Editing a minibinder against isopentenyl-diphosphate delta-isomerase

The target was isopentenyl-diphosphate delta-isomerase from Bacteroidota.

Target sequence: MMDSVILVDENDNAIGIMEKMEAHEKGQLHRAFSVIVFNSQGEMLIQKRAATKYHSGGLWTNACCSHPTPKEEIELTVRKRLRYEMGIELSPQFVYKFVYQTNLDQNLIEHEVDYVFRGIYDGEPVVNVEEVEAWKFISMADLANEMAANPDQYTYWFKLMVNHPEFQYLVCNQ

Starting binder, the first template: QKFETLQEMVDFLEDLKKKAKTKKEKKKFLQILEAFYFGLVVGGGPIYDFDASEEEYERAKELFQKMIDEFKNQ

A model of the two together, with the target as the first chain:
Amino acid sequence: MMDSVILVDENDNAIGIMEKMEAHEKGQLHRAFSVIVFNSQGEMLIQKRAATKYHSGGLWTNACCSHPTPKEEIELTVRKRLRYEMGIELSPQFVYKFVYQTNLDQNLIEHEVDYVFRGIYDGEPVVNVEEVEAWKFISMADLANEMAANPDQYTYWFKLMVNHPEFQYLVCNQ
Amino acid sequence: QKFETLQEMVDFLEDLKKKAKTKKEKKKFLQILEAFYFGLVVGGGPIYDFDASEEEYERAKELFQKMIDEFKNQ
């Protein structure tokens, strides 16, 4: 499968496609998605990215993230990626999007319209060890304390995502 | 629920605590309390940008942590 991303303008209108690594090398604005998963106890599922990932390896983040492809609807890509990385079969629901830009390691630039999806799962993930080094469900209070104490152990986008006003409303309305 | 001051948020949560009587209500209160605690500790977003001193924020964080600990031991 070709690893292409969907390029967008500042209003999130699709304007083309580009190979994934080229988009990150050039800092081109493109679509991405992130999946947040809670269990019925209100704990969040977080994963530690495998050290071999092309950026941000070894950092903690939401349940999974990737890029929609031009070939399929984003909801299907989300379902497939969640199953691939975490062994979870869900159809998460879109909740909000946000734009960010940051420098990553290896001279890559992440410049994304990130579509955030949410799901509920009470089972145990079966992780793909090539993508995911570790996982846990964590209470929101413990996550807050760990992120405050060790912010460099979390991905840049995860910190932005959980500080977003829509995330706060989403957590409060569970 | 929108709050104009940090104290309004604290008062709201203390009122919710008093109203939580059943096991189900207490579990829901704990989830709400943890969400507000998360935003207070980690967040700097628009919801939690109160005109309050650093000391007032630290007291609120300590109060919320104490309430969380109490409810987890129930």
């Amino acid at each position: 499968m070709m690893d292409s991303v969907i390029l967008v303008d500042e209003n999130d209108n699709a304007i083309g496609i580009m190979e994934k690594m080229e988009a990150h090398e050039k800092g081109q604005l493109h679509r991405a998605f992130s999946v947040i998963v809670f269990n019925s106890q209100g704990e969040m599922l977080i994963q530690k990215r495998a050290a071999t990932k092309y950026h941000s390896g070894g950092l903690w983040t939401n349940a999974c993230c990737s890029h929609p492809t031009p070939k399929e609807e984003i909801e299907l890509t989300v379902r497939k990626r969640l199953r691939y990385e975490m062994g979870i079969e869900l159809s998460p629901q879109f909740v909000y999007k946000f734009v960010y830009q940051t420098n990553l390691d290896q001279n890559l630039i992440e410049h994304e319209v990130d579509y955030v999806f949410r799901g509920i799962y009470d089972g145990e993930p079966v992780v793909n060890v090539e993508e995911v080094e570790a996982w846990k469900f964590i209470s929101m209070a413990d996550l807050a304390n760990e992120m405050a104490a060790n912010p460099d152990q979390y991905t840049y986008w995860f910190k932005l995502m959980v500080n977003h006003p829509e995330f706060q409303y989403l957590v409060c309305n569970q | 629920q929108k709050f104009e001051t940090l104290q309004e948020m604290v008062d709201f949560l203390e009122d919710l605590k008093k109203k939580a009587k059943t096991k189900k209500e207490k579990k829901k209160f704990l989830q709400i309390l943890e969400a507000f605690y998360f935003g207070l500790v980690v967040g700097g977003g628009p919801i939690y940008d109160f005109d309050a001193s650093e000391e007032e924020y630290e007291r609120a964080k300590e109060l919320f942590q104490k309430m969380i600990d109490e409810f987890k031991n129930q």

Binding was never measured; all structures and outcomes here were computed predictions.

1. The first step was E34V/V42S/P46F/Y48A. In binder helix 2, E34 touched target A141 and V42 touched target A144; in the following loop, P46 met target P165 and Y48 grazed target Q168. The calculation disfavored the set, and the template was kept. S42 and the F46 backbone formed hydrogen bonds to target N163 and Q168, respectively, but binder Q31 lost its bonds to the target backbone, suggesting a costly shift in seating.

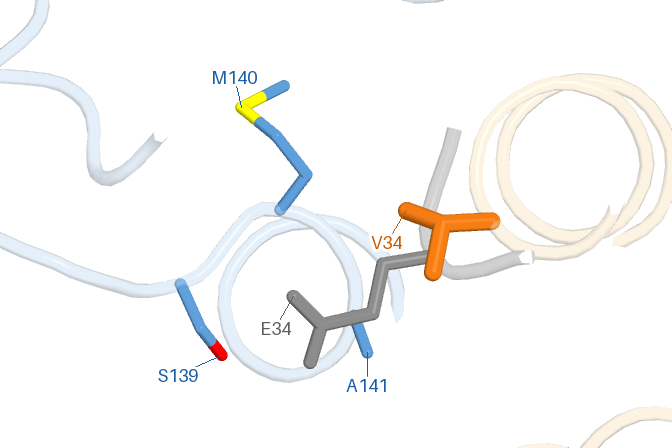
E34V beside target S139, M140 and A141, with the old side chain gray, the new one orange and target residues blue. These views use one predicted model apiece and draw its polar contacts as dashes; the text counts only contacts that most of the models share.

2. E34Y/G43S/P46Y/I47S revisited binder positions 34 and 46 and added G43, which brushed target N163, and loop residue I47, which lay against target P165, Q168 and Y169. A large predicted loss followed. The binder could not be placed reliably, possibly because its loop had lost nonpolar contact.

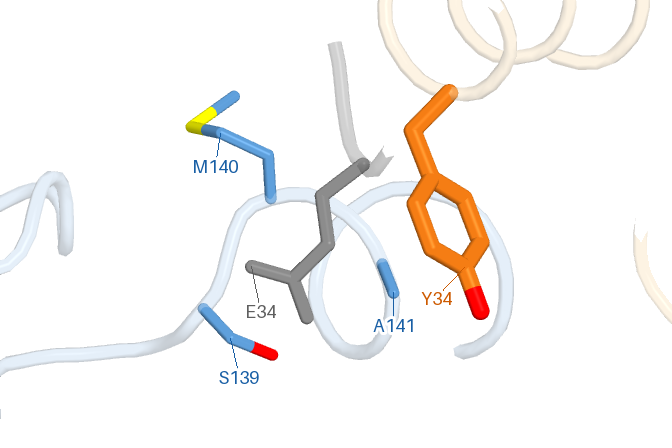
E34Y with target S139, M140 and A141.

3. A35M/Y37F/G39S/V41F altered helix 2. Binder A35 touched target V171 and C172, Y37 lay along target A141 and A144 and hydrogen-bonded to N145, G39 skimmed target Q168, and V41 met target A144. The predicted effect was negative. M35 reached target M140 and S39 bonded to target Q168, but F37 lacked the bonding hydroxyl and F41 found no lasting partner. These losses may have outweighed the additions.

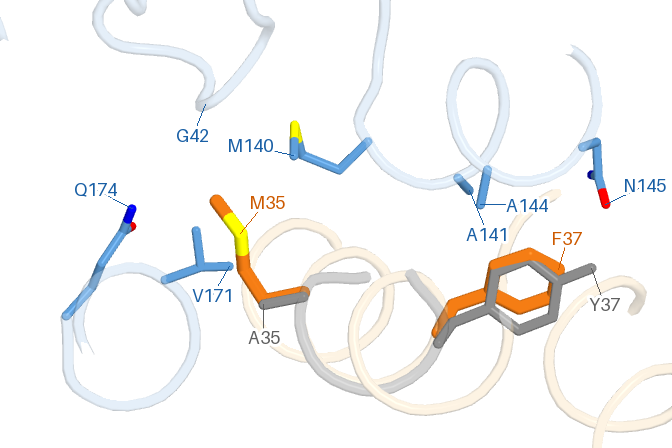
Y37F and A35M with target M140, A141, A144, N145 and V171.

4. K27R/A35I/Y37W enlarged binder K27, which hydrogen-bonded to target Q41, along with A35 and Y37, which faced target V171 and N145. The calculation strongly disfavored it. No dependable complex emerged, so crowding by the bulkier side chains remained only a possible cause.

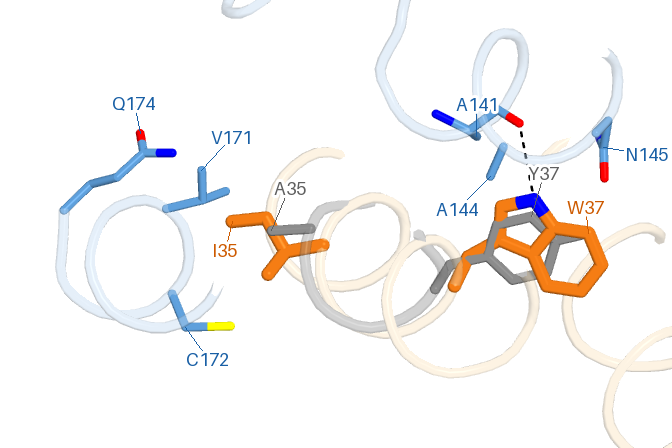
Y37W and A35I with target A141, A144, N145, V171 and C172.

5. In K28Q/E34D/Y37I/F38R, binder K28 had no regular partner, E34 and Y37 shared target A141, and F38 nestled among target M140, L143, A144, V162 and F167. The predicted loss was large, and the binding mode became uncertain. Putting a charge into that hydrophobic pocket was a likely contributor.

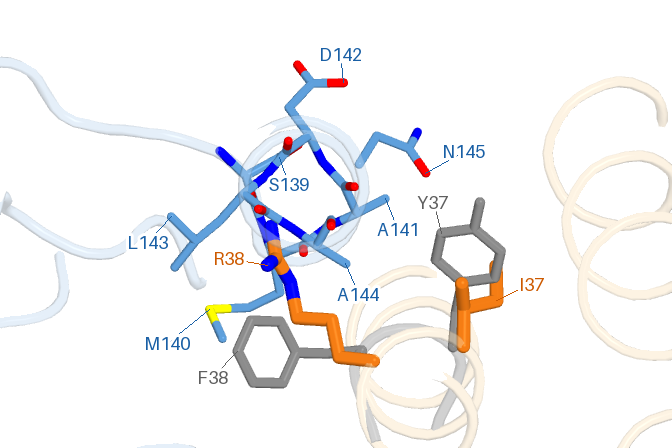
F38R and Y37I, overlaid on the template's pose, with target M140, A141, L143, A144 and N145.

6. K2D/A35G/Y37Q changed binder K2, in a loop that grazed target Y169, and shrank the residues facing target V171 and N145. The predicted effect was strongly negative. There was no trustworthy placement to inspect, but glycine may have loosened helix 2 while removing a nonpolar contact.

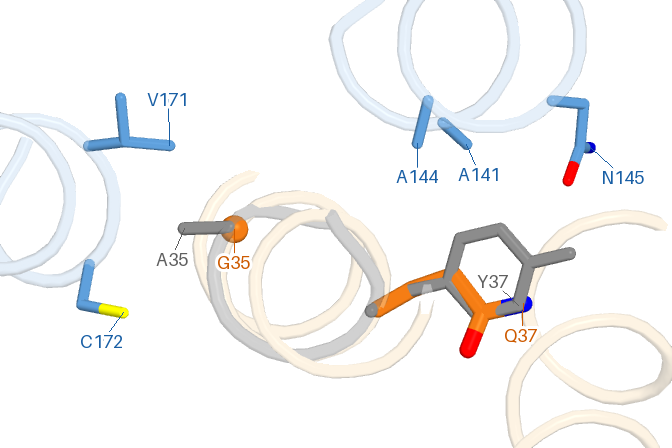
Y37Q and A35G with target A141, A144, N145, V171 and C172.

7. V41R/P46D/I47M/I68Y replaced binder V41 at target A144, P46 and I47 at target P165, and helix 3 residue I68 at target A141. This combination was heavily disfavored, leaving the complex poorly defined. The new charges may have been ill suited to the nonpolar spots they faced.

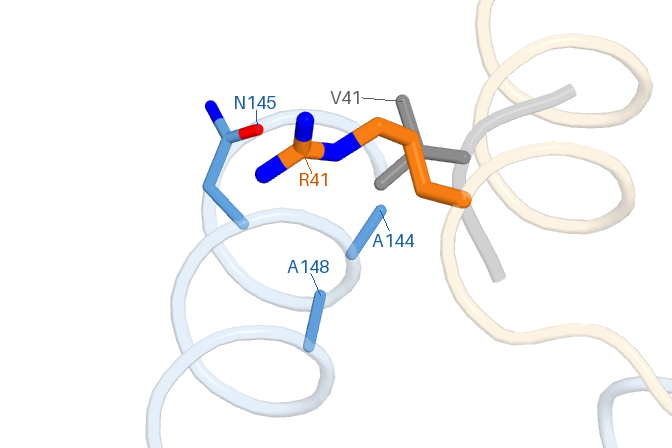
V41R with target A144, N145 and A148.

8. Q31F/A35P/F38E involved binder Q31, which hydrogen-bonded to the backbone of target S40 and Q41, plus A35 at target V171 and the pocket residue F38. It brought a large predicted loss and no credible docking. Proline probably disturbed the helix, and glutamate would be costly to bury.

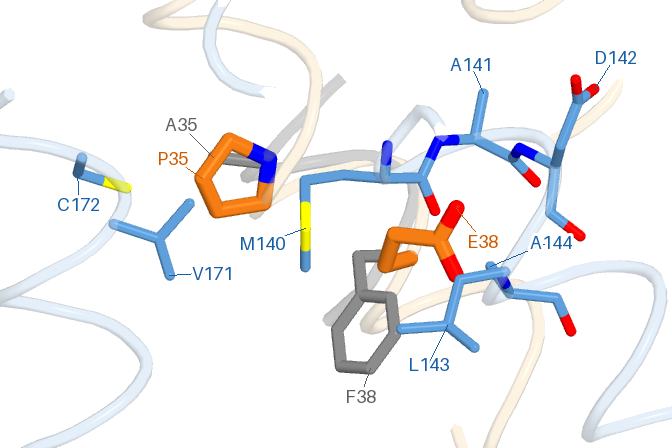
F38E and A35P, overlaid on the template's pose, with target M140, L143, A144, V171 and C172.

9. L13I/K17E/E25Q/E34Q lay in helices 1 and 2, and only E34 had a consistent partner, target A141. The prediction was essentially unchanged, so the template stayed. Q34 kept that contact and added a hydrogen bond to target S139, suggesting that position 34 did not require a negative charge.

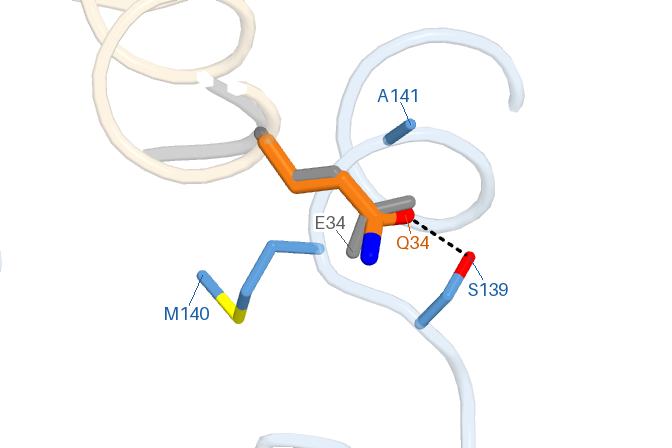
E34Q with target S139, M140 and A141.

10. K27G/K28E/I47M replaced binder K27, bonded to target Q41, its unengaged neighbor K28, and I47, beside target P165, Q168 and Y169. The predicted effect was neutral, and the edits were not kept. G27 made no contact, while M47 rested against target Y169 and C172. The lysine's hydrogen bond thus appeared dispensable.

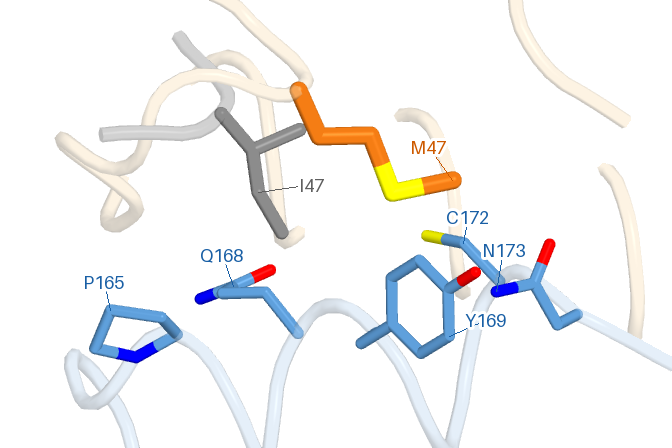
I47M with target P165, Q168, Y169 and C172.

11. K27S/E34I/F38I/V42S ran along helix 2, through residues touching target Q41, A141, the hydrophobic pocket and A144, respectively. The calculation strongly disfavored the variant and could not settle its position. Isoleucine, although nonpolar, may have filled the pocket less well than a flat ring, but that edit was not tested alone.

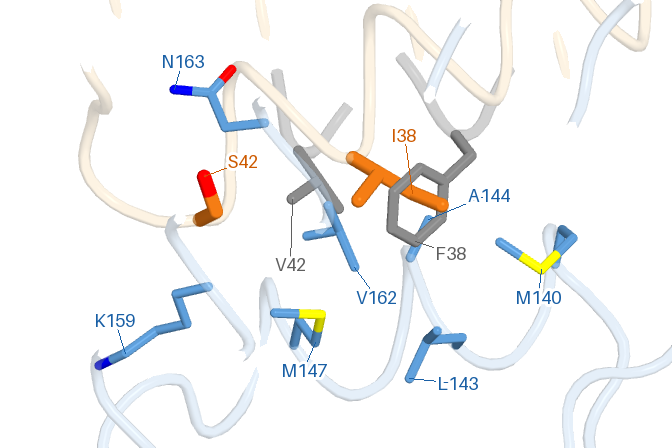
F38I and V42S with target M140, L143, A144, V162 and N163.

12. K27S/F38K/G43T again edited the partner of target Q41 and the pocket residue, along with the glycine near target N163. The result was a large predicted loss, with no reliable arrangement of the chains. As in steps 5 and 8, a charge aimed at the pocket was a plausible cause.

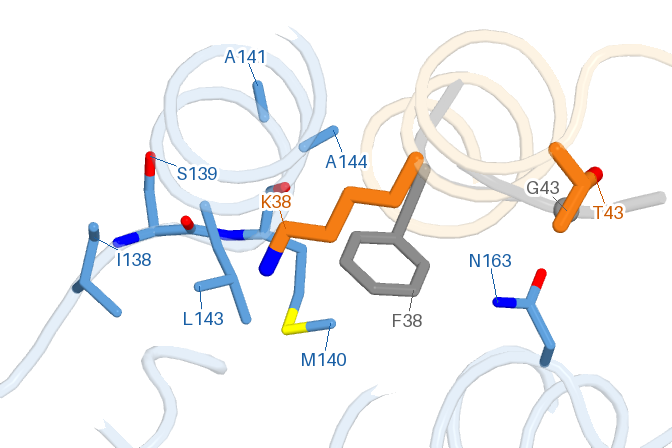
F38K and G43T, overlaid on the template's pose, with target M140, L143, A144 and N163.

13. Q31R/A35N/K72R changed binder Q31, bonded to the backbone of target S40 and Q41; A35, against target V171 and C172; and helix 3 residue K72, just within reach of target S139 and D142. The calculation favored this design, which became the template. R31 leaned on target G42, N35 hydrogen-bonded to the backbone of target V171, and R72 made a hydrogen bond to target S139 and a salt bridge with D142. Together, these polar links probably outweighed the loss of Q31's bonds and of the contact between binder I68 and target A141.

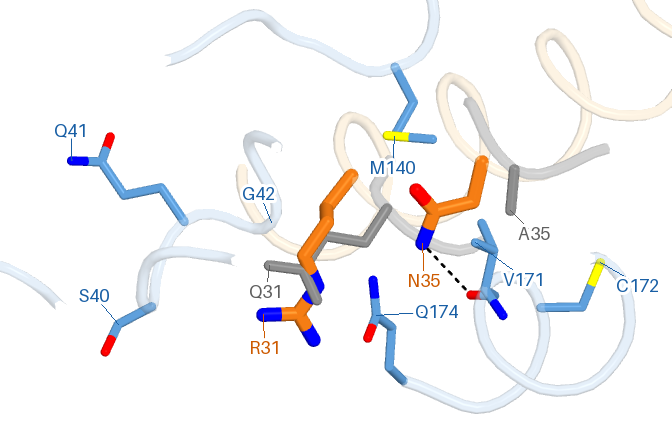
Q31R and A35N with target S40, Q41, G42, V171 and C172.

14. Next came I32K/G39V/P46R/I47V. Binder I32 was unengaged, G39 skimmed target Q168, P46 now touched target P165 and Y169, and I47 met target Y169 and C172. The predicted effect was positive, and all four edits entered the template. K32 only brushed the target, but V39 reached target C172, R46 hydrogen-bonded to target N163, and both V47 and F38 met target Q168. Added nonpolar bulk at 39 and a polar tether from the loop may have improved the fit.

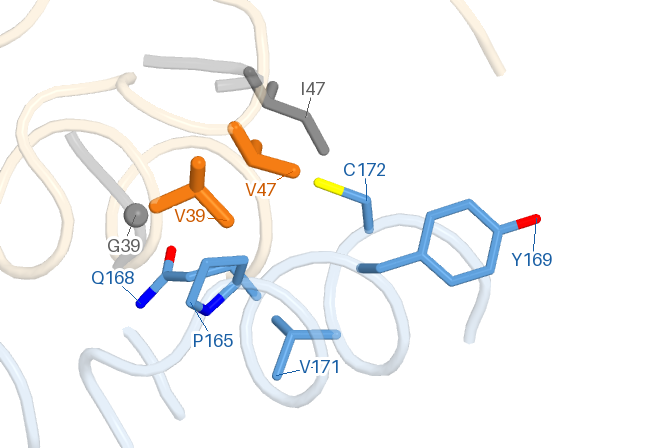
I47V and G39V with target P165, Q168, Y169 and C172.

15. E34D/Y37T/V39I/V47I shortened the binder residues over target A141 and lengthened the valines touching target C172 and Q168. Neither a gain nor a loss was predicted, and the template stood. The isoleucines spread further over the target's surface around Q168 and C172, whereas T37 kept target A141 but lost A144 and N145. The opposing changes may have canceled.

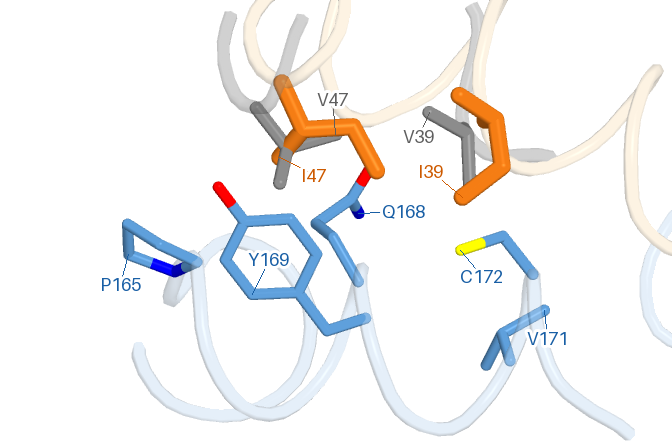
V47I and V39I with target P165, Q168, Y169, V171 and C172.

16. R31H/Y37F/F38M replaced binder R31, by now bonded to the backbone of target S40 and Q174; Y37, bonded to target N145; and the pocket residue F38. The predicted effect was strongly negative. H31 bonded to the backbone of target Q41 instead, and F37 lost its hydrogen bond. M38 stayed in the pocket but missed target F167, Q168 and V171, so incomplete filling likely contributed.

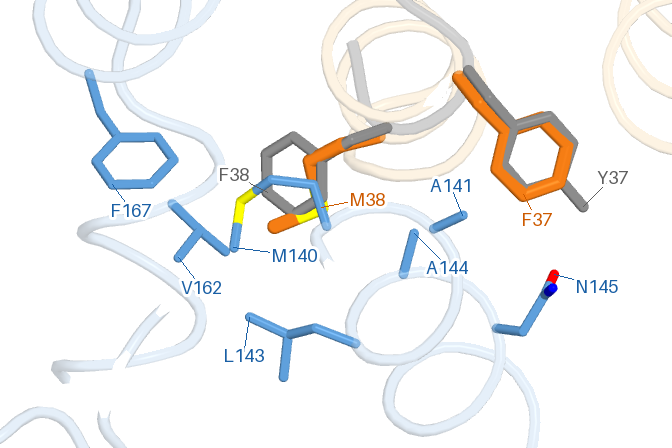
F38M and Y37F with target M140, L143, A144, N145, V162 and F167.

17. F36L/F71E/N73A altered helix 2 residue F36, which touched target C172, and two helix 3 residues with no lasting target partner. A predicted gain made this the new template. L36 only grazed target C172, E71 and A73 stayed unengaged, and binder R31 lost its bond to target Q174. The contacts did not explain the gain.

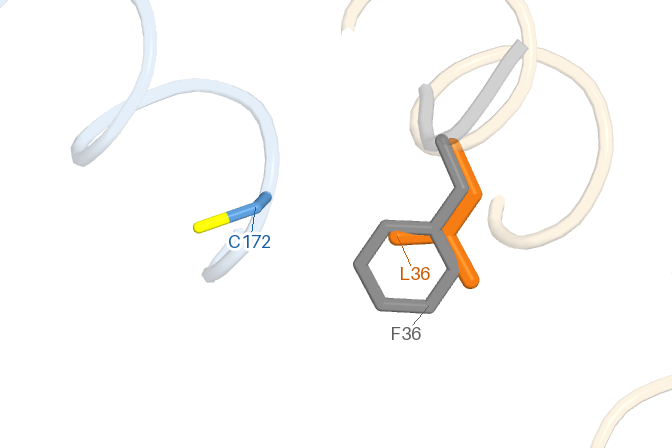
F36L with target C172.

18. R31Q/E34D/Y37R/V42R changed binder R31 at target S40, Q41 and G42, E34 and Y37 around target A141, and V42 at target A144 and V162. The calculation disfavored the set, and it was dropped. D34 gained hydrogen bonds to target S139 and the nearby backbone, and R42 bonded to target N163. However, Q31 and binder R46 lacked the template's hydrogen bonds, and F38 lost target L143 and Q168. The new polar contacts apparently did not repay the poorer pocket fit.

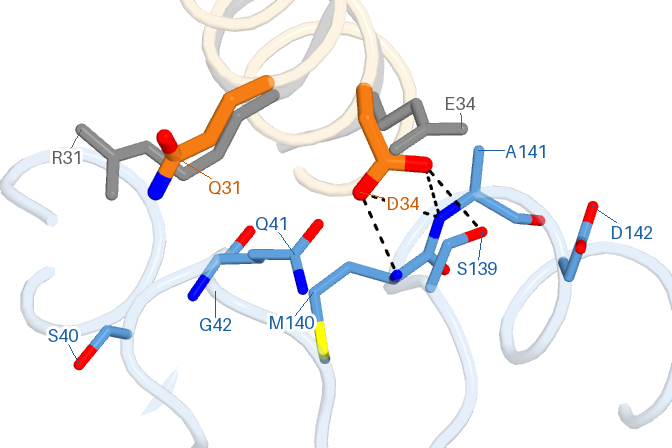
E34D and R31Q with target S40, Q41, S139, M140 and A141.

The best design was the template from step 17, strongly favored over the start by the calculation and modelled with a confident interface. It combined Q31R/A35N/K72R, I32K/G39V/P46R/I47V and F36L/F71E/N73A.

Final sequence: QKFETLQEMVDFLEDLKKKAKTKKEKKKFLRKLENLYFVLVVGGGRVYDFDASEEEYERAKELFQKMIDEERAQ

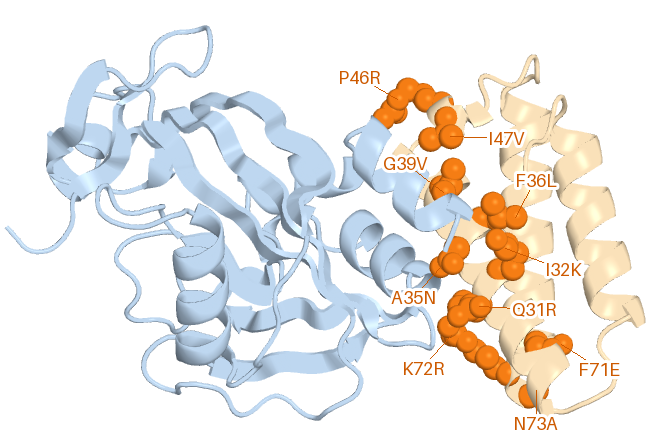
The final complex, with the target pale blue, the binder pale orange and side chains that differ from the start as orange spheres.

The predictions favored a binder centered on phenylalanine at 38, filling the target pocket lined by M140, L143, A144, V162 and F167. Every variant that replaced it, whether with a charged or a nonpolar residue, suffered a large predicted loss. Around it, they favored compact nonpolar side chains: binder V41 and V42 at target A144, V39 at target C172 and V47 at target Q168. Binder Y37 supplied both surface contact and a hydrogen bond to target N145, although threonine was tolerated in one combination.

At the rim, the favored design used polar side chains: R31 and N35 for the backbone of target S40 and V171, R46 for target N163, Q65 for target N145, and R72 for target S139 and D142. Binder positions 27 and 34 accepted some change. The predictions argued against charged residues at 38, 41 or 42, glycine or proline at 35, and hydrogen bonds gained at the expense of the pocket fit. Because edits always came in groups, each of these preferences remained an inference.